Scientist: The target is a thioredoxin domain-containing protein from Sordariomycetes.

Target sequence: MPRLSTVTHPRSWVVQFADKKVVLVSVPGAFTGTCSEKHLPGYLANLAKFKEKGVDKIVVIAYNDAYVMSAWGKAHGVQGDDILFFTDTNTEFSKRLGWMKGERTARYALVVDHETITYAEKEPAREVTVSSADAVLAAL

Starting minibinder: QSLSESLDRFFIALLILFLIHFLENKGDEKLLEEYRDEMVERIRSKFESKGVSEEEIEKEVREYMEIFESMFRRSQ

The predicted pose of the binder on its target:
């Protein structure tokens, strides 16, 4: 076995990616009716179930700016870092997916597990069905 | 699934993972240069394994990195 120091060691955060399971949830707008009454609350109510299924983080995105997204999380009483709020600046992430609702991000959910997309569903209408917490949990 | 679709899924998964790491570190901008370097390396490695020309690799890297830059720099 070689004793040389030629072995390349990845950065610690790169190694961590291999075991990450992450849910990304997109909503058309923070503080809007369906998003605030059904979609986000569904994820909040099921945090323990997501953790039991090995989900490390849930990230919630929308077209709103970072201040609005932060305020929205606080308005729902989100504490700690189990659910993170992020702005899809200029909807560029959602545009790449082709999952837009007019000028806003569409309503959708993604799961990343072992650096692979294992669930990807966009709502066909206004209802919260395939992107709901229950639907994502059933796919985990 | 076509090569383009497979690479898009690969890239999107990495973007999400980098985003989570970035958020866990409170948006530390110092990480972005490391993320840029790592993303370039992973995209290049993926295309190199497919025997794609260096010219085509440089084009694809440029296009994917434009999306990366838009996502992270504007979110700061």
């Amino acid at each position: 076995m070689p004793r040389l120091s030629t072995v390349t060691h990845p950065r610690s955060w790169v190694v961590q990616f291999a075991d990450k399971k992450v849910v990304l949830v997109s909503v058309p707008g923070a503080f809007t009716g369906t998003c605030s009454e059904k979609h986000l609350p569904g994820y909040l109510a099921n945090l323990a179930k997501f953790k039991e299924k090995g989900v490390d983080k849930i990230v919630v995105i929308a077209y709103n700016d970072a201040y609005v997204m932060s305020a929205w999380g606080k308005a729902h009483g989100v504490q700690g870092d189990d659910i993170l709020f992020f702005t899809d600046t200029n909807t560029e992430f959602s545009k790449r997916l082709g999952w837009m609702k007019g000028e806003r991000t569409a309503r959708y959910a993604l799961v990343v597990d072992h650096e692979t997309i294992t669930y990807a569903e966009k709502e066909p209408a206004r209802e919260v069905t395939v992107s709901s917490a229950d639907a994502v949990l059933a796919a985990l | 699934q076509s090569l383009s679709e497979s690479l898009d899924r690969f890239f999107i998964a990495l973007l999400i993972l980098f985003l989570i790491h970035f958020l866990e570190n409170k948006g530390d901008e110092k990480l972005l240069e490391e993320y840029r370097d790592e993303m370039v390396e992973r995209i290049r490695s993926k295309f190199e394994s497919k025997g794609v020309s260096e010219e085509e690799i440089e084009k694809e890297v440029r296009e994917y990195m434009e999306i990366f830059e838009s996502m992270f720099r504007r979110s700061q």

All structures and outcomes here are computed predictions, unconfirmed by experiment.

The first mutant combines Ile16→Leu and Leu17→Glu. Binder Ile16 touches target Leu24, Phe93, Leu110 and Val112, while Leu17 touches target Phe17, Val112 and Glu115. Is it predicted to outperform the starting design?

Colleague: No, it underperforms badly, with no reliable binding arrangement. A negative charge among hydrophobic residues and beside target Glu115 is a likely problem, though the substitutions can't be judged separately.

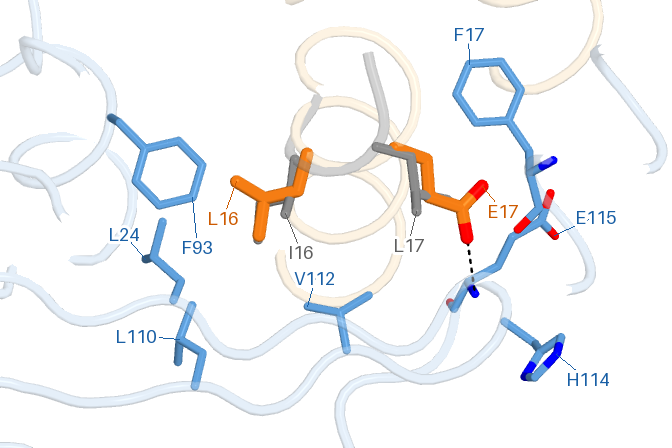
Ile16→Leu and Leu17→Glu near target Phe17, Leu24, Phe93 and Val112, with old side chains gray, new ones orange and target residues blue. Throughout, dashed lines are the polar contacts of just the one model drawn; some don't hold up in repeat predictions, and the text doesn't count them.

Scientist: Binder Ile20 rests against target Val22, Lys57 and Val59. Is predicted binding worse or better with Ile20→Pro?

Colleague: Much worse, and no dependable complex emerges. Proline lacks the backbone NH that a helix needs, so it probably distorts the binder's first helix.

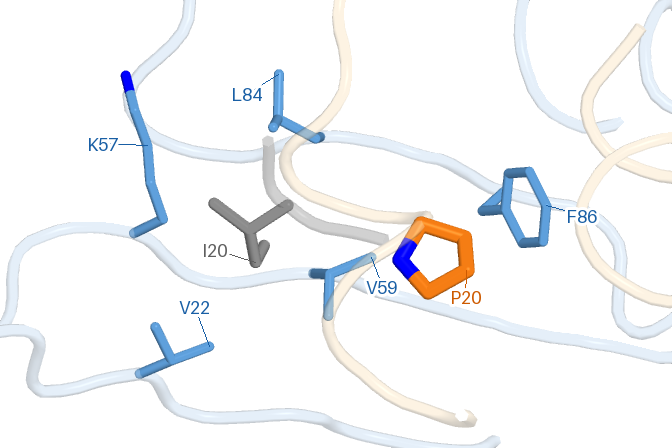
Ile20→Pro overlaid on the earlier pose, near target Val22, Lys57 and Val59.

Scientist: Binder Glu34 forms a salt bridge with target Arg11. With Glu34→Ser, would you expect a stronger or weaker binder?

Colleague: Weaker, as modelled. Serine only grazes target Trp13, and although binder Ala13 gains contact with target Glu115, losing the charge pair probably costs more.

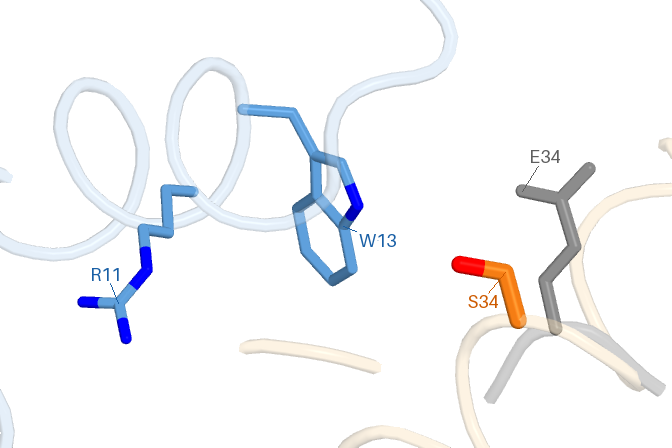
Glu34→Ser beside target Arg11 and Trp13.

Scientist: Back at binder Leu17, against target Phe17, Val112 and Glu115, true or false: Leu17→Ile is predicted to beat the starting design.

Colleague: False, it falls behind. Isoleucine keeps those partners, but the binder shifts, separating its Phe18 from target Phe17 and its Glu38 from target Trp13. Branching close to the backbone may fit poorly here.

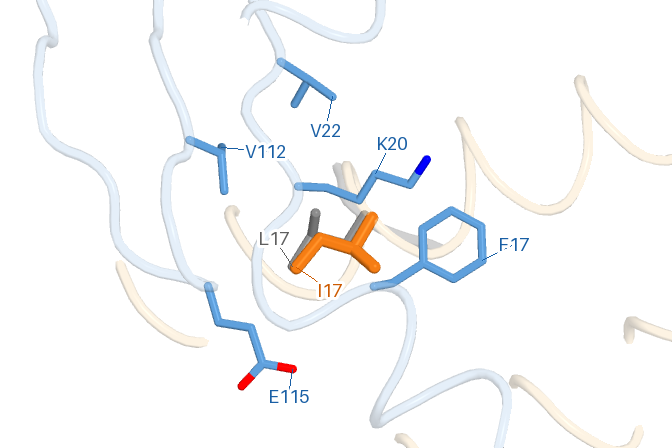
Leu17→Ile among target Phe17, Val112 and Glu115.

Scientist: Binder Phe18 lies against target Trp13 and Phe17. What happens to predicted binding with Phe18→Trp?

Colleague: It gets much weaker, and the placement becomes uncertain. The larger ring may not fit this aromatic cluster.

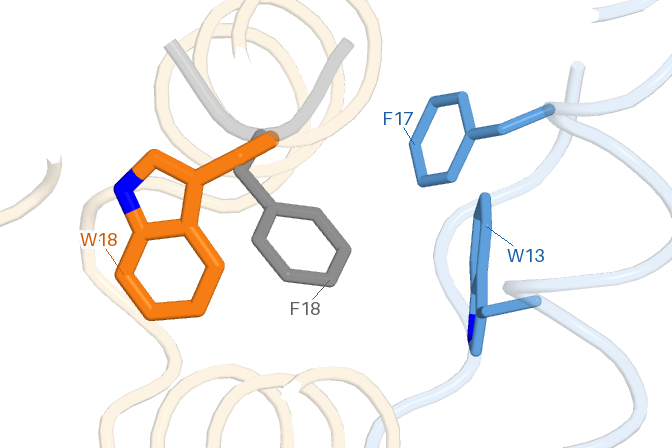
Phe18→Trp beside target Trp13 and Phe17.

Scientist: Binder Glu38 pairs with target Arg11 and touches Trp13 and Val14, while binder Ser70 meets target Glu92. Does Glu38→Val with Ser70→Glu outperform the starting design in the predictions?

Colleague: No, it does far worse, without a credible docking. Valine can't form the salt bridge, and the new glutamate may repel target Glu92. Either could be responsible.

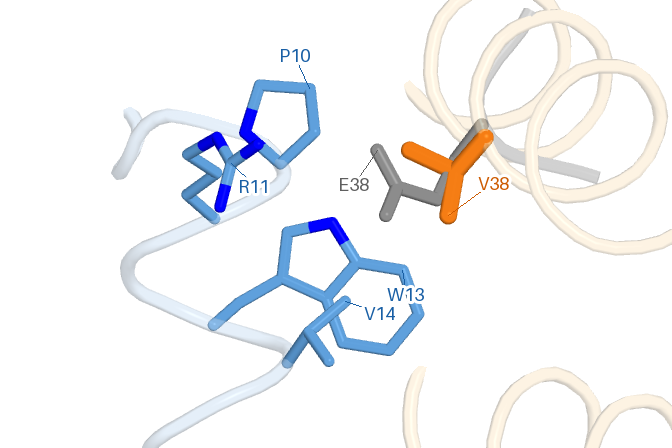
Glu38→Val near target Arg11, Trp13 and Val14.

Scientist: Take binder Glu34 and Ser70 again, facing target Arg11 and Glu92 respectively. Is modelled binding worse or better with Glu34→His and Ser70→Asp?

Colleague: Far worse, with no trustworthy arrangement. This pair also removes an acid near Arg11 and adds one near Glu92, so charge mismatch is plausible.

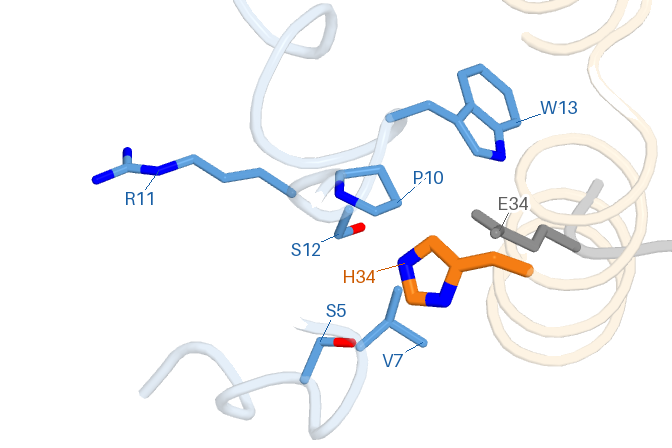
Glu34→His near target Arg11 and Trp13.

Scientist: Neither binder Phe10 nor Lys30 steadily contacts the target. Would Phe10→Arg with Lys30→Gly give a stronger or weaker predicted binder?

Colleague: Much stronger, making it the best design so far. Arg10 brushes target Glu115 and Thr116, and Gly30 makes no steady contact. The binder shifts, bringing its Leu3 onto target Trp99 and Ile117 and its Leu7 onto target Leu97. Binder Asp8 and Tyr64 lose their polar links to target Arg96, and binder Leu15 leaves target Phe93. The new hydrophobic packing may explain the gain, but neither substitution can be credited alone.

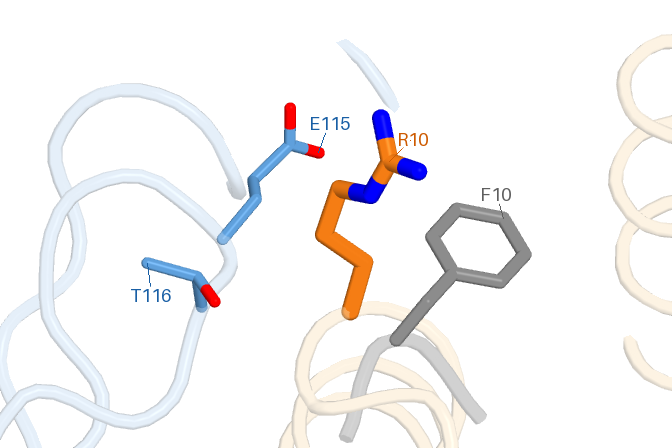
Phe10→Arg beside target Glu115 and Thr116.

Scientist: In that design, binder Leu14 touches target Phe17. True or false: Leu14→Ala is predicted to outperform it.

Colleague: False, it underperforms. Alanine loses that contact, and packing also loosens at target Ile117 and Arg11. Leucine's reach probably helps seat the helix.

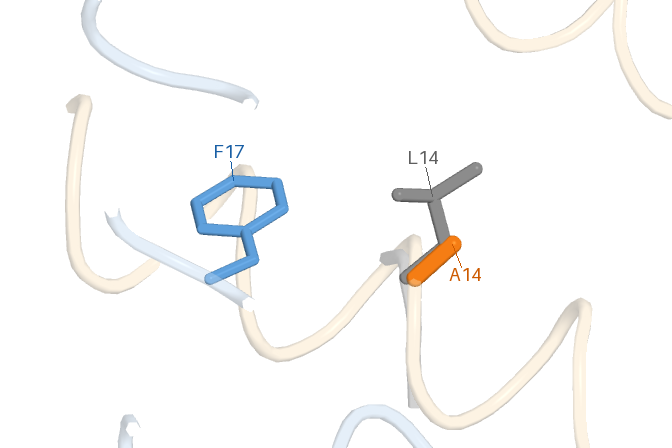
Leu14→Ala beside target Phe17.

Scientist: Binder Leu15 now has no steady target partner. What happens to computed binding with Leu15→Ile?

Colleague: It improves, so this becomes the best design so far, carrying Arg10 and Gly30 along. Ile15 only skims target Phe93. Binder Gln1 gains a backbone hydrogen bond to target Glu121, and binder Arg10 and Ile16 settle against target Thr116 and Leu110 respectively, though other contacts with target Phe93 and Leu97 disappear. The benefit seems indirect.

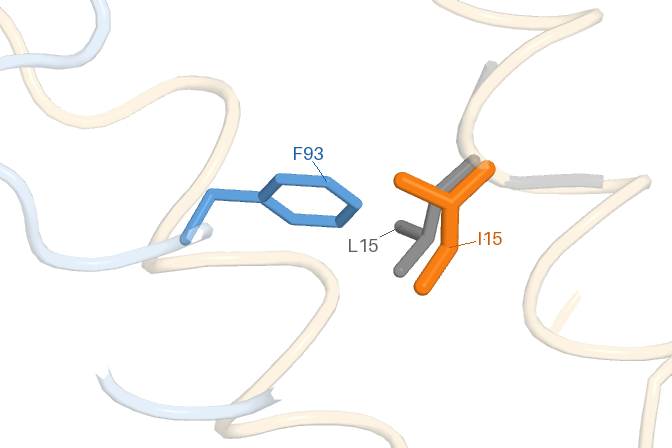
Leu15→Ile near target Phe93.

Scientist: Binder Asp8 has no steady target contact now, while Ile20 still meets target Val22, Lys57 and Val59. Is Asp8→Ile with Ile20→Pro predicted to outperform the best design so far?

Colleague: No, it trails far behind and finds no reliable placement. The proline was enough to do that earlier, so we learn little about Ile8.

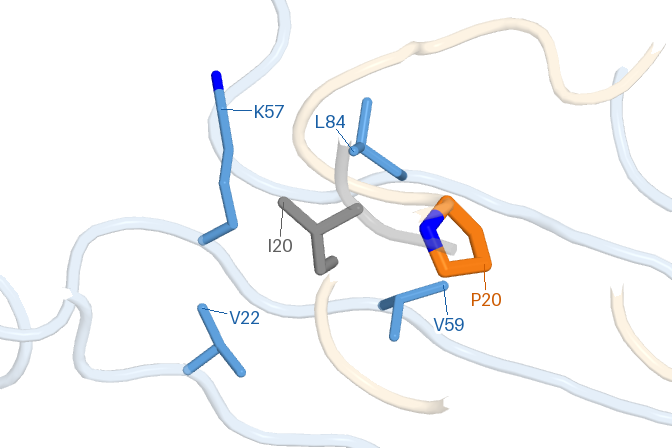
Ile20→Pro overlaid on the earlier pose, beside target Val22, Lys57, Val59 and Leu84.

Scientist: Binder Ile16 contacts target Leu24, Leu110 and Val112. Is predicted binding worse or better with Ile16→Val?

Colleague: Neither; it's about the same, and Ile16 stays. Valine loses Leu110 but keeps the others, which apparently suffices.

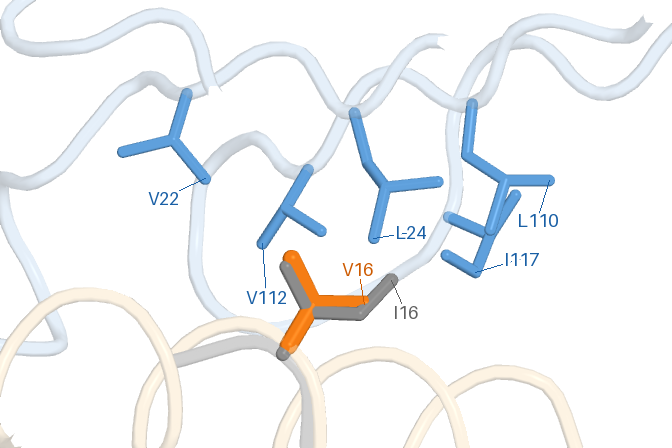
Ile16→Val among target Leu24, Leu110 and Val112.

Scientist: Binder Leu3 nestles among target Leu97, Trp99, Leu110, Ile117 and Ala120. Would Leu3→Lys make a stronger or weaker binder, as modelled?

Colleague: Weaker. Lysine makes only glancing contact with target Arg96 and Leu97, and binder Gln1 lets go of target Glu121 and Lys122. This hydrophobic patch probably disfavors a charge.

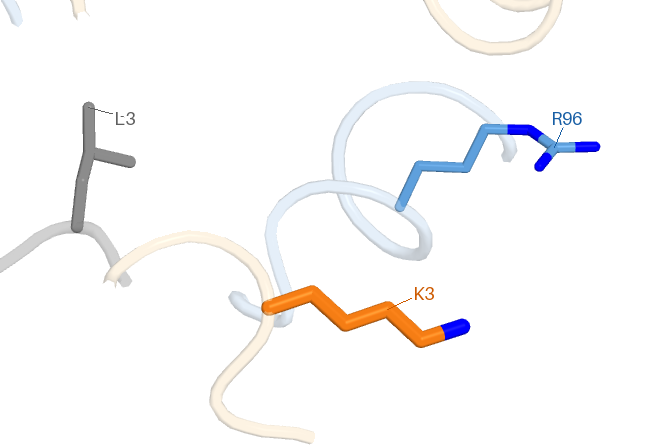
Leu3→Lys near target Arg96, with the old binder overlaid on the new pose.

Scientist: Binder Glu34 touches target Arg11 and hydrogen-bonds to Trp13, while binder Met71 lies against target Phe86 and Phe93. True or false: Glu34→Asp with Met71→Gln is predicted to beat the best design so far.

Colleague: False, it falls far short. Asp34 hardly reaches its partners, and Gln71 leaves the aromatic rings to hydrogen-bond with target Asp88. Shorter reach and lost hydrophobic packing could both contribute.

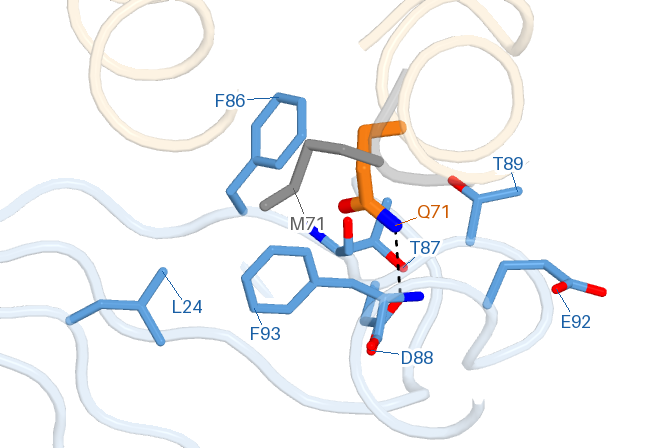
Met71→Gln near target Phe86, Asp88 and Phe93.

Scientist: Binder Leu17 touches target Phe17, Lys20, Val112 and Glu115, and binder Glu24 forms a salt bridge with Lys20 and touches target Lys57. What happens to predicted binding with Leu17→Phe and Glu24→Lys?

Colleague: It weakens sharply, leaving no convincing complex. The ring may crowd its site, or the new lysine may repel the target's lysines.

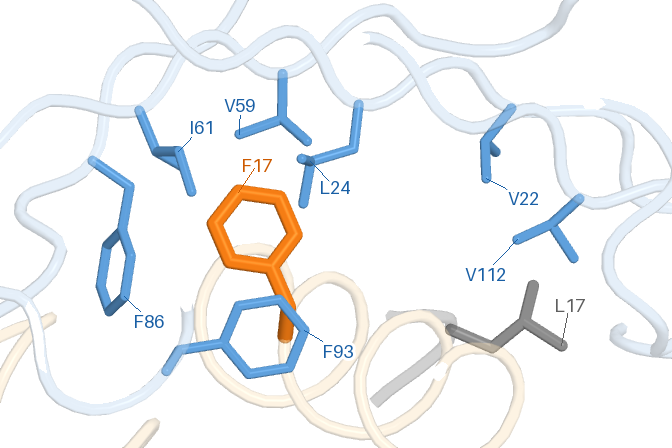
Leu17→Phe overlaid on the earlier pose, with target Val22, Leu24, Phe93 and Val112.

Scientist: Binder Arg10 rests on target Thr116, and binder Ala13 sits against target Val112, Thr116 and Ile117. Does Arg10→Leu with Ala13→Trp outperform the best design so far in the predictions?

Colleague: No, it underperforms severely, and its position is unresolved. Tryptophan probably overfills alanine's space, though it isn't tried alone.

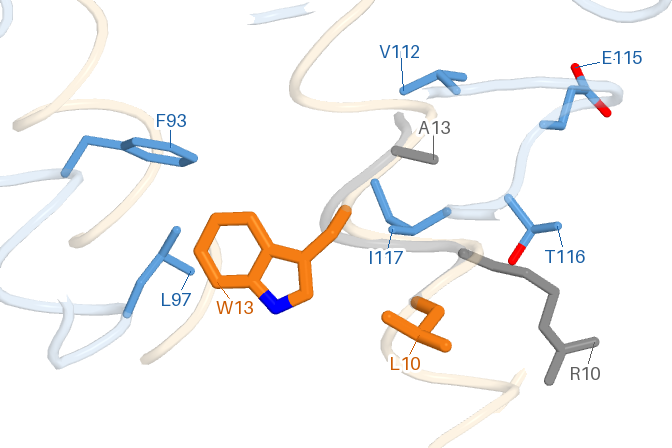
Arg10→Leu and Ala13→Trp overlaid on the earlier pose, near target Val112, Thr116 and Ile117.

Scientist: With binder Arg10 still on target Thr116, is computed binding worse or better with Arg10→Ser alone?

Colleague: Neither; it's roughly unchanged, and Arg10 stays. Serine lightly touches target Glu115 and Thr116, suggesting that arginine's charge and length aren't essential.

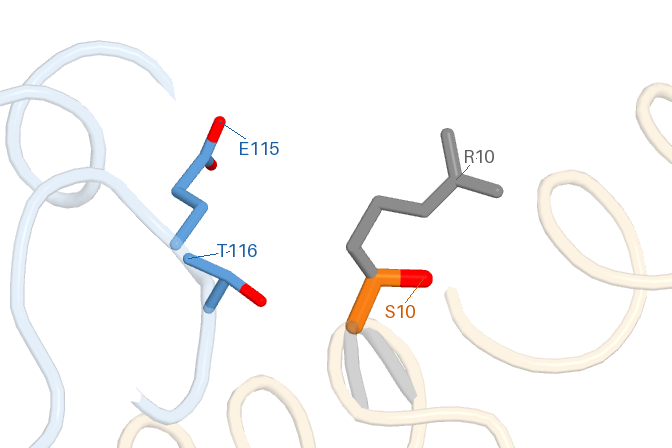
Arg10→Ser beside target Glu115 and Thr116.

Scientist: Binder Ser2 grazes target Trp99 and Ala120, and binder Ile67 sits against target Phe93 and Arg96. Would Ser2→Asp with Ile67→Asn give a stronger or weaker predicted binder?

Colleague: Much weaker. Asp2 has no steady contact, Asn67 moves to target Glu92, and binder Gln1 loses target Glu121 and Lys122. Other binder residues pick up target Phe93, apparently without compensating. Either substitution could be the cause.

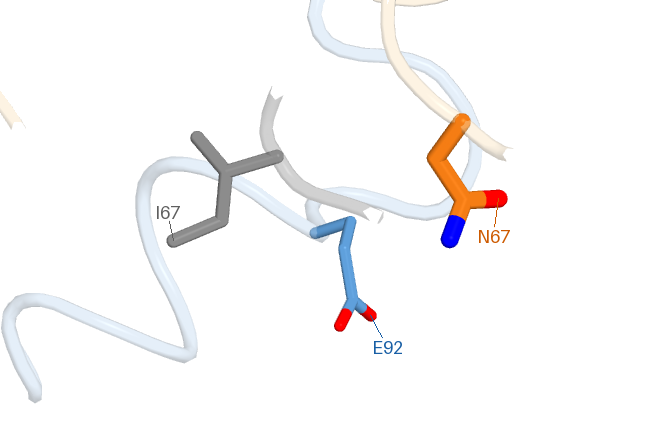
Ile67→Asn near target Glu92, with the old binder overlaid on the new pose.

Scientist: Which design is best overall?

Colleague: The one carrying Phe10→Arg, Leu15→Ile and Lys30→Gly. It is predicted to bind far better than the start, with a confidently modelled interface.

Final sequence: QSLSESLDRRFIALIILFLIHFLENKGDEGLLEEYRDEMVERIRSKFESKGVSEEEIEKEVREYMEIFESMFRRSQ

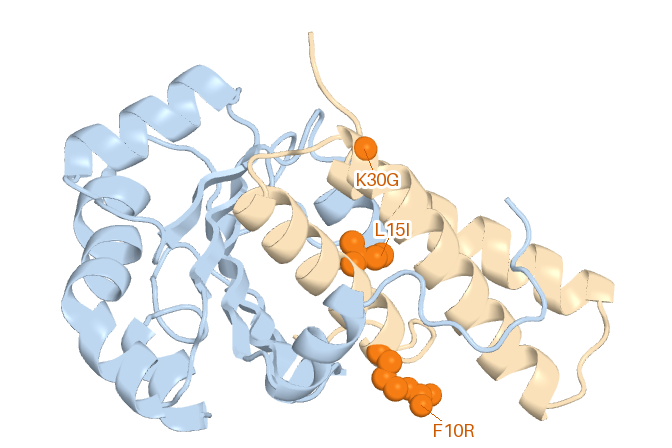
The final complex, with the target pale blue, the binder pale orange and side chains that differ from the start as orange spheres.

Scientist: What does this target want from a binder?

Colleague: The predictions favor an unbroken first helix with well-fitted hydrophobic side chains. That means binder Leu14, Leu17 and Phe18 around target Phe17, isoleucine or valine at binder position 16 against target Leu24 and Val112, and binder Ile20 against target Val22 and Val59. Binder Leu3 suits the patch around target Trp99. Isoleucine beats leucine at binder position 15, while position 10 accepts arginine or serine.

Around that core, they favor binder Glu34 near target Arg11 and Trp13. Evidence from paired substitutions, which is less certain, supports binder Glu38 by target Arg11, binder Glu24 by target Lys20, a small residue at binder position 13, and hydrophobic binder Ile67 and Met71 by target Phe93.

The predictions argue against proline within the first helix, tryptophan at binder position 18 and charges in the hydrophobic patches, and more tentatively against acids facing target Glu92.